Changes to a nanobody modelled against a Chromobacterium VCBS domain-containing protein

The nanobody covers a face of the target made of strands and their adjoining loops, where valine, alanine and threonine side chains lie beside asparagines and aspartates. The target is a VCBS domain-containing protein from Chromobacterium, possibly a single domain of it. All structures and binding effects here come from computation rather than measurement and may be mistaken.

Target: AKDGTAHDITVVVNGVNDAATFSGNDAGAVTEDLNVSAANTLDYSGKLNVADADQGQASFDTTRVDNKTNNLGSITIDADGNWHYSVDNAKVQYLGQGDTRTEVFTVYAKDGTAHDITVVVNGVND

Starting nanobody: QVKLQQSGGGLVQPGGSLRLSCAASESINSSHLLGWYRQAPGNQRELVATIFGSAPPEYADSVKGRFTISRDNAKNTVYLQMNNLEPGDTAVYYCNLVLIRVFEPNEKYWGQGTQVTVSS

Structure prediction before any mutation:
Amino acid sequence: AKDGTAHDITVVVNGVNDAATFSGNDAGAVTEDLNVSAANTLDYSGKLNVADADQGQASFDTTRVDNKTNNLGSITIDADGNWHYSVDNAKVQYLGQGDTRTEVFTVYAKDGTAHDITVVVNGVND
Amino acid sequence: QVKLQQSGGGLVQPGGSLRLSCAASESINSSHLLGWYRQAPGNQRELVATIFGSAPPEYADSVKGRFTISRDNAKNTVYLQMNNLEPGDTAVYYCNLVLIRVFEPNEKYWGQGTQVTVSS
């Protein structure tokens, strides 16, 4: 792909028959000051599915999450693909009405195949 | 340059329903963050609902269970179904489309606004 699109650099996937494939929810959105937790965080949960055409049980590497963008929040993912995004509401207060921040994380299947999760943070301040 | 054309507002009694529509001049798809905002006189504009990708929609607490955002990509239209309306829902409603970009600034577009008045 061209610069800045999902595949600019490293193709860890060699062939469809040998690589994990993904479906389900790979995107989320949170809004500043909306649905703020008791710990003062903005949270979003989703589920990404993985299928392994050629090897073992398809699952996610729970120990490897990379920041593709300069993220203020963080993501966790379990072996079944349930993922959770969280960001401190205080860190995103600088966003004005209608401004957004795009946060991209890379997660990995056990076979090393990568997939991105995109979370958009909406601003409401001002 | 995307244009957003809104329709569907008006005057309704408490407990009533309205459906707002927002038609985009270009194709909309899952890469667009779509939303509805509202602004009552003397107040800041506030988020009502958003929808992005395959994610479940997000709603302000004040409208949960009463309002539903949806989209029809074939018609390039986003909707806000508003049920069990209350006087506090009186406002000008705006639709919003944001084109999400990873390494470039997001582009934002606003509809012209639609008045909703809930009055006994």

Numbering is sequential along each chain, not by an antibody scheme. Every change is made in the nanobody and compared with the running best, initially the starting design.

Trial 1. N106->S is expected to leave affinity about the same. In CDR3, asparagine hydrogen-bonds to target T100 and T102, whereas the shorter serine reaches only T100. The pose shifts, and a new backbone hydrogen bond from binder R101 to target T102 may compensate. The starting design remains the running best.

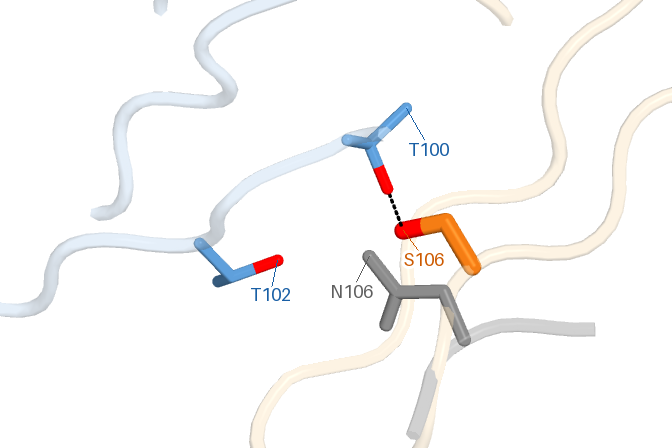
N106->S beside target T100 and T102, with the old side chain gray, the new one orange and target residues blue. In every panel, a dashed line is a polar contact in that particular model; the text follows the consensus of the predictions, so the two can differ.

Trial 2. L33->F/F52->G/F103->H gives a far poorer predicted binder and is dropped. Beforehand, CDR1 L33 grazes the target, CDR2 F52 lies against target A27, A29, T118 and V120, and CDR3 F103 meets target K68. The variant cannot be placed reliably. Removing the F52 ring plausibly uncovers a nonpolar patch, but the changes cannot be judged separately.

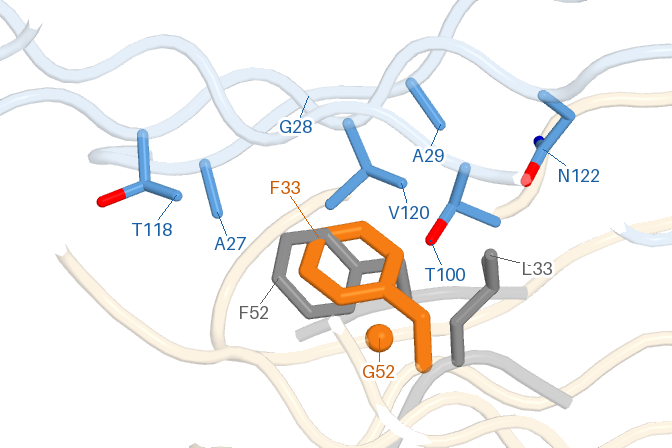
L33->F and F52->G near target A27, A29, T118, V120 and N122.

Trial 3. L33->I is expected to reduce affinity, so leucine stays. Leucine only brushes target T100, V120 and N122, and with isoleucine the binding mode becomes uncertain. Branching nearer the backbone may fit badly, though the contacts do not settle the cause.

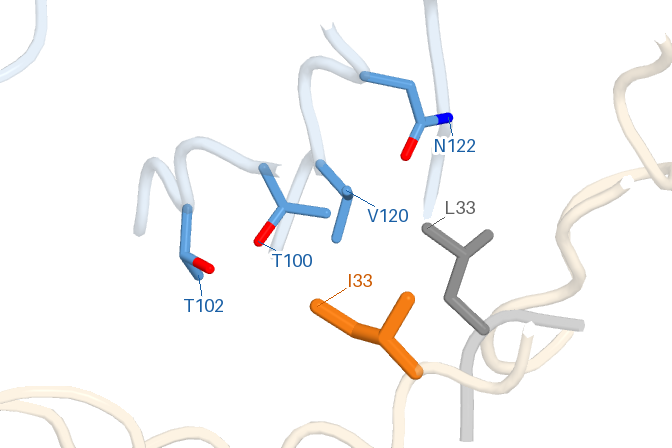
L33->I near target T100, V120 and N122.

Trial 4. L33->Y yields a better predicted binder and becomes the running best. Tyrosine rests against target V120 and N122, which leucine hardly reaches. The larger ring probably fills a gap, and its hydroxyl suits a site that mixes nonpolar and polar groups.

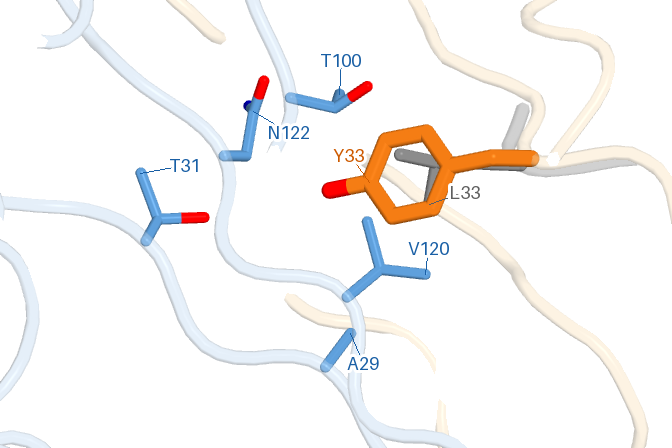
L33->Y with target T100, V120 and N122.

Trial 5. P56->V is expected to enhance affinity greatly and is carried forward. Proline in CDR2 leans on target Y44, while the new valine forms a backbone hydrogen bond to that residue. Proline lacks a backbone NH, so replacing it plausibly supplies a donor and relaxes the loop. Nearby, binder S54 gains a backbone hydrogen bond to target N25, and binder A55 settles against target A27.

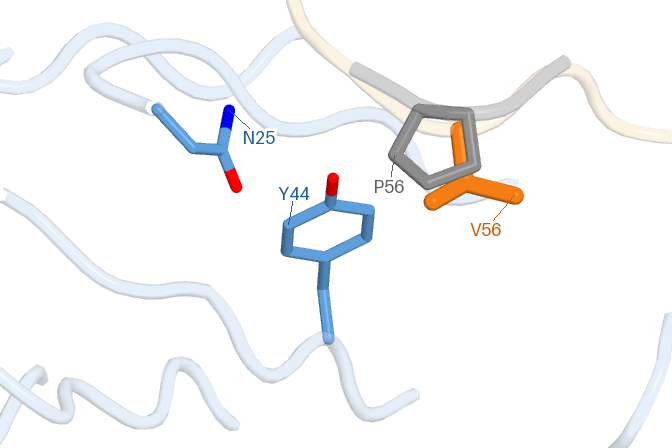
P56->V beside target Y44 and N25.

Trial 6. With V102->I, predicted affinity hardly moves. Both side chains contact target V104 from CDR3, suggesting that valine is already large enough for this nonpolar partner. The running best keeps valine.

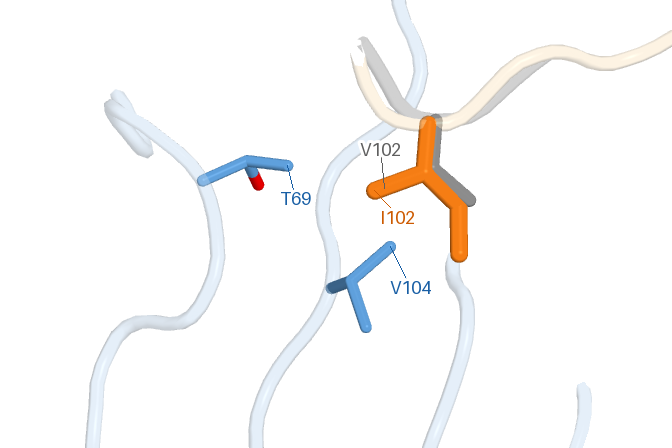
V102->I with target V104 and T69.

Trial 7. V56->T makes a comparable predicted binder and is not adopted. Threonine, similar in shape to valine but more polar, keeps the backbone hydrogen bond to target Y44. This supports the inference that the main chain matters most here. Framework K64 loses its hydrogen bond to target N35 at no evident cost.

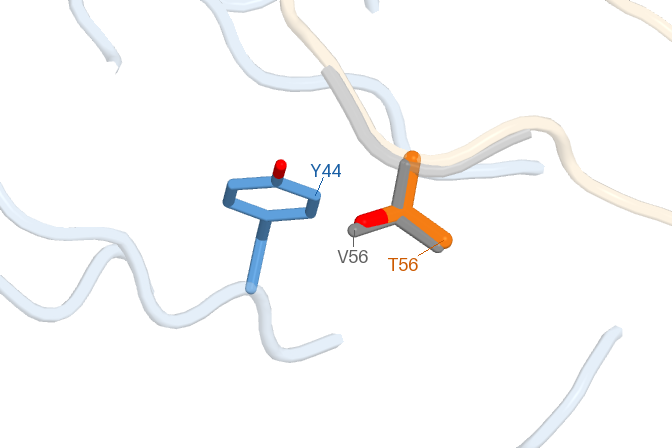
V56->T next to target Y44.

Trial 8. Y33->S/S54->Q/N106->P is expected to reduce affinity sharply and is discarded. In the running best, Y33 now also touches target T100 and hydrogen-bonds to target N122. Binder S54 hydrogen-bonds to target N25 and the backbone of D26 and A27, and binder N106 to target T100 and T102. No dependable pose emerges for the variant. A lost ring, a longer side chain by the target backbone and a proline unable to donate hydrogen bonds could each contribute.

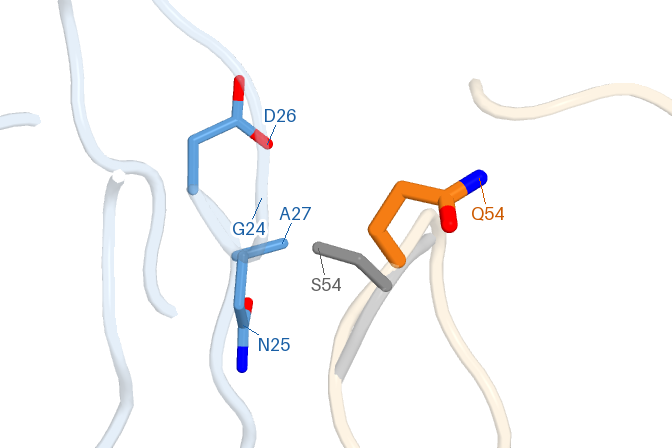
S54->Q beside target G24, N25, D26 and A27.

Trial 9. F52->N/S54->T/V102->S produces a much poorer predicted binder, leaving the running best unchanged. Smaller, polar residues replace F52, which covers target A27, T118 and V120, and V102, which meets target V104. Threonine adds a methyl group amid the hydrogen bonds of S54. Lost nonpolar contact is a plausible cause, but the complex is too uncertain to show this, and no change is isolated.

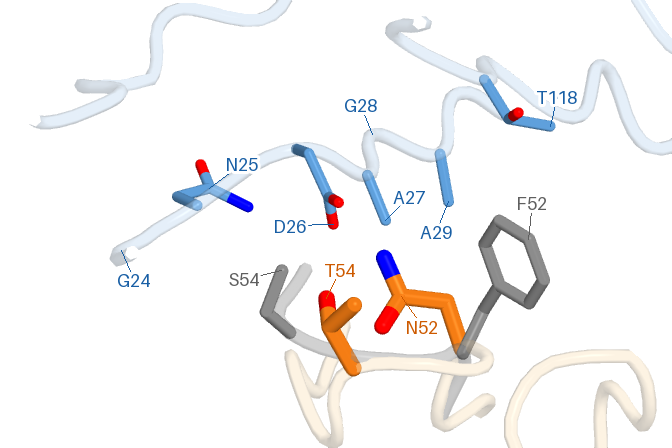
S54->T and F52->N, laid onto the earlier design's pose, near target N25, D26, A27 and T118.

Trial 10. A55->F is expected to reduce affinity by a wide margin, and alanine is retained. Its methyl group fits against target A27, G28 and Y44, whereas phenylalanine contacts target N25 instead. Binder S54 also loses its backbone hydrogen bond to N25. The space is probably too tight for a ring, forcing CDR2 out of position.

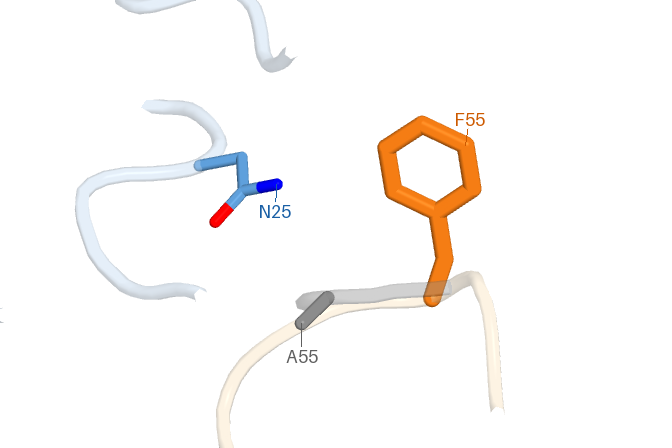
A55->F near target N25, with the old binder laid onto the new pose.

Trial 11. After I100->G, the nanobody is a far poorer predicted binder, and the change is rejected. This CDR3 isoleucine sits against target T102 and V120; with glycine, no trustworthy complex is found. Deleting the side chain probably leaves a cavity and may also loosen the loop.

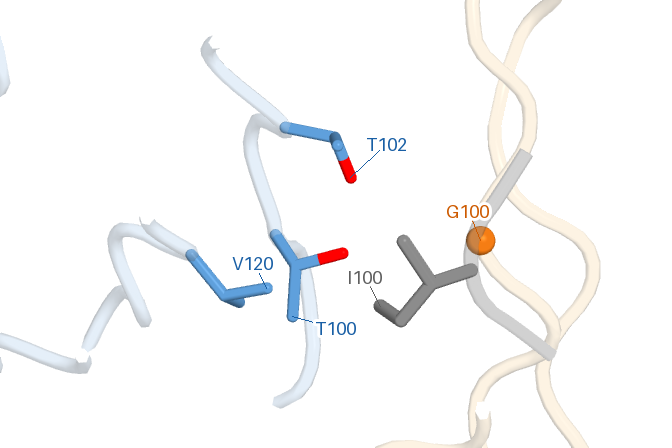
I100->G with target T100, T102 and V120.

Trial 12. G53->K/S54->N/L99->R is expected to enhance affinity, and all three changes enter the running best. Glycine barely reaches target A27, but lysine lies against it and forms a salt bridge with target D26. Asparagine, whose amide can both donate and accept, keeps the hydrogen-bond partners of serine and adds the backbone of target G24 and the side chain of D26. Neither leucine nor arginine at CDR3 position 99 contacts the target consistently. The CDR2 pair is the likelier source of the gain, though individual contributions are unknown.

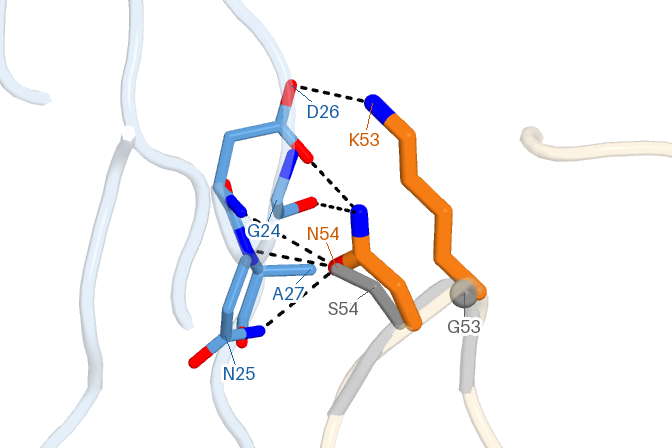
S54->N and G53->K beside target G24, N25, D26 and A27.

Trial 13. Y33->D makes a much poorer predicted binder, so tyrosine stays. Aspartate only skims target T100, V120 and N122, giving up the ring's packing and the hydrogen bond to N122. Framework Y37 also loses a hydrogen bond to that target residue. A short, charged side chain seems ill suited to this partly nonpolar space.

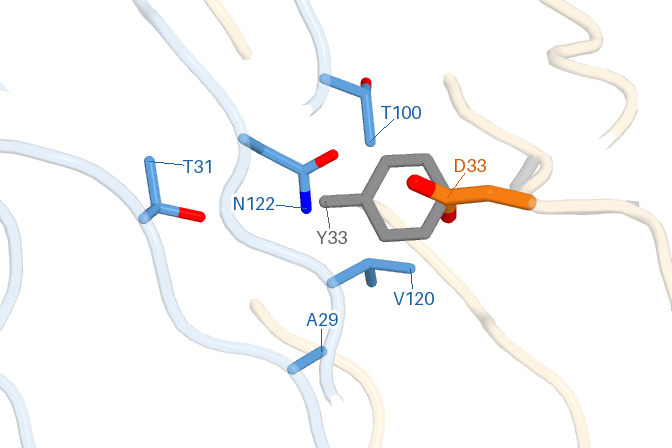
Y33->D near target T100, V120 and N122.

Trial 14. N54->K/E58->L/K108->R is expected to reduce affinity and is set aside. Lysine at 54 still touches target N25 but forms none of the asparagine's hydrogen bonds. In CDR2, E58 lies along target A29, V30 and L34 and hydrogen-bonds to target T31, whereas leucine keeps only the L34 contact. In CDR3, arginine trades the K108 salt bridge with target D99 for contact with target G98, including a hydrogen bond to its backbone. Any of these polar losses could contribute.

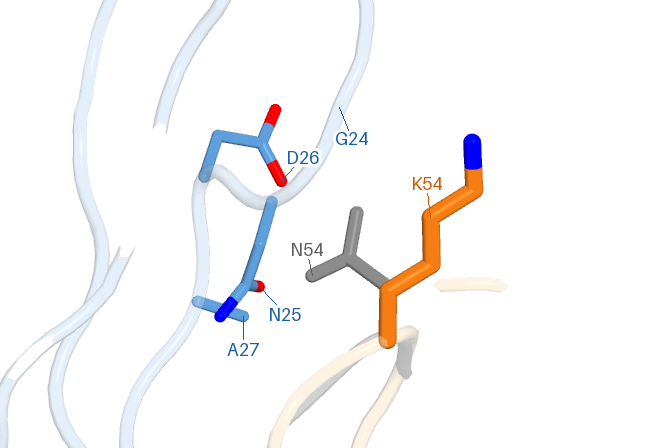
N54->K beside target G24, N25, D26 and A27.

Trial 15. Y59->I has little effect on predicted affinity and is not kept. Either side chain at this CDR2 position merely grazes target L34, which probably explains the tolerance. The hydrogen bond from binder K64 to target N35 again disappears without apparent penalty.

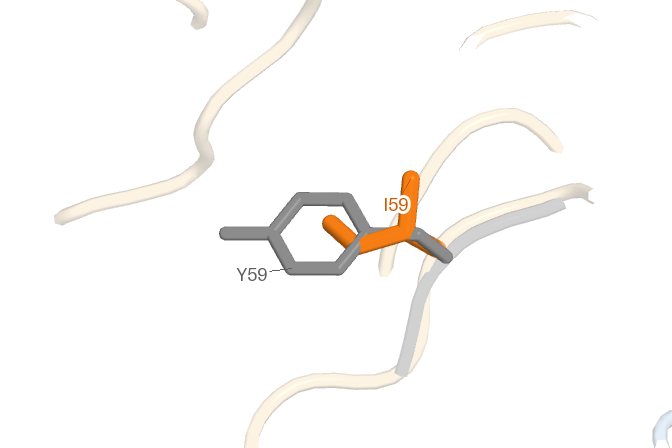
Y59->I, with no target residue close enough to be drawn.

Trial 16. Y33->K is expected to reduce affinity severely, and the running best stands. Tyrosine's contacts with target T100, V120 and N122 give way to an unresolved binding mode. Lysine is long but lacks a flat ring, and it would probably bury a charge among uncharged residues.

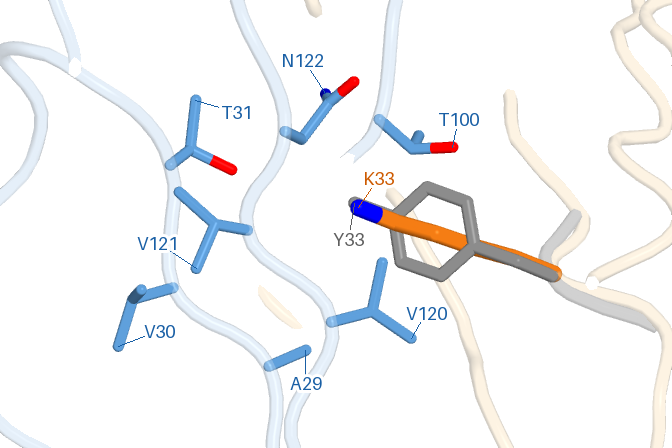
Y33->K, laid onto the earlier design's pose, near target T100, V120 and N122.

Trial 17. F103->Q leaves an equally good predicted binder, or nearly so, and phenylalanine stays. The ring rests on target K68 and T69, while glutamine scarcely touches K68. This contact with a polar loop appears to add little.

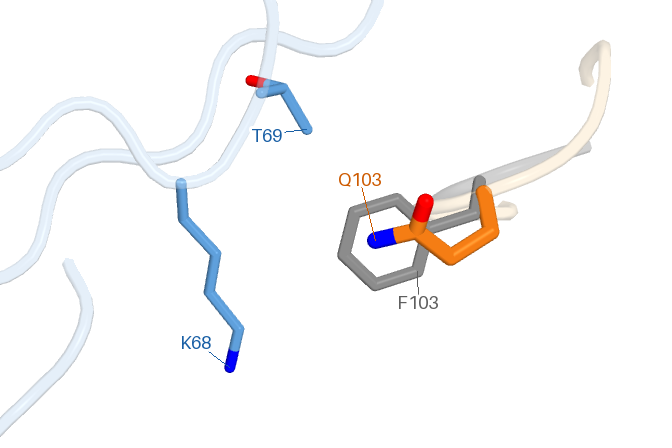
F103->Q with target K68 and T69.

Trial 18. F52->L gives a poorer predicted binder and is not carried forward. Leucine keeps contact with target A27 and V120 but loses T118, and binder N54 loses hydrogen bonds to target N25 and D26. The broader ring probably both covers the patch and steadies CDR2.

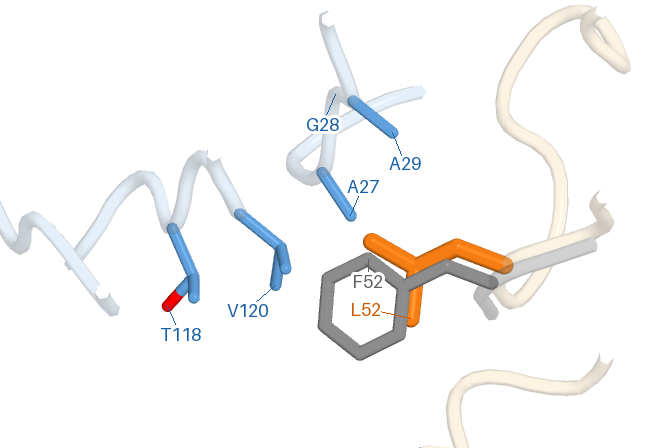
F52->L with target A27, T118 and V120.

The best design overall comes from trial 12 and carries L33->Y/G53->K/S54->N/P56->V/L99->R. It is a far better predicted binder than the starting nanobody, and its interface is modelled with confidence.

Final nanobody: QVKLQQSGGGLVQPGGSLRLSCAASESINSSHYLGWYRQAPGNQRELVATIFKNAVPEYADSVKGRFTISRDNAKNTVYLQMNNLEPGDTAVYYCNLVRIRVFEPNEKYWGQGTQVTVSS

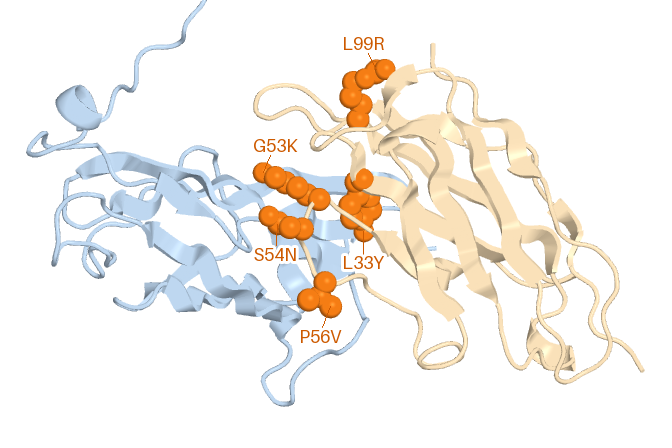
The final complex, with the target pale blue, the binder pale orange and side chains that differ from the start as orange spheres.

The predictions favor a binder that covers target V120 and its neighbors with large, uncharged side chains: tyrosine at binder position 33, which also hydrogen-bonds to target N122, phenylalanine at 52 and isoleucine at 100. In CDR2, they favor a small alanine at 55 and valine or threonine at 56, whose backbone can hydrogen-bond to target Y44. Polar partners for target G24 to A27, supplied by binder K53 and N54, also look favorable, though they are tested only in combination. The same caution applies to keeping binder E58 at target T31 and binder K108 at target D99. Binder positions 59, 102, 103 and 106 tolerate the single changes tried. The models argue against charge or isoleucine at binder position 33, smaller side chains at 52 or 100, a bulky ring at 55 and proline at 56.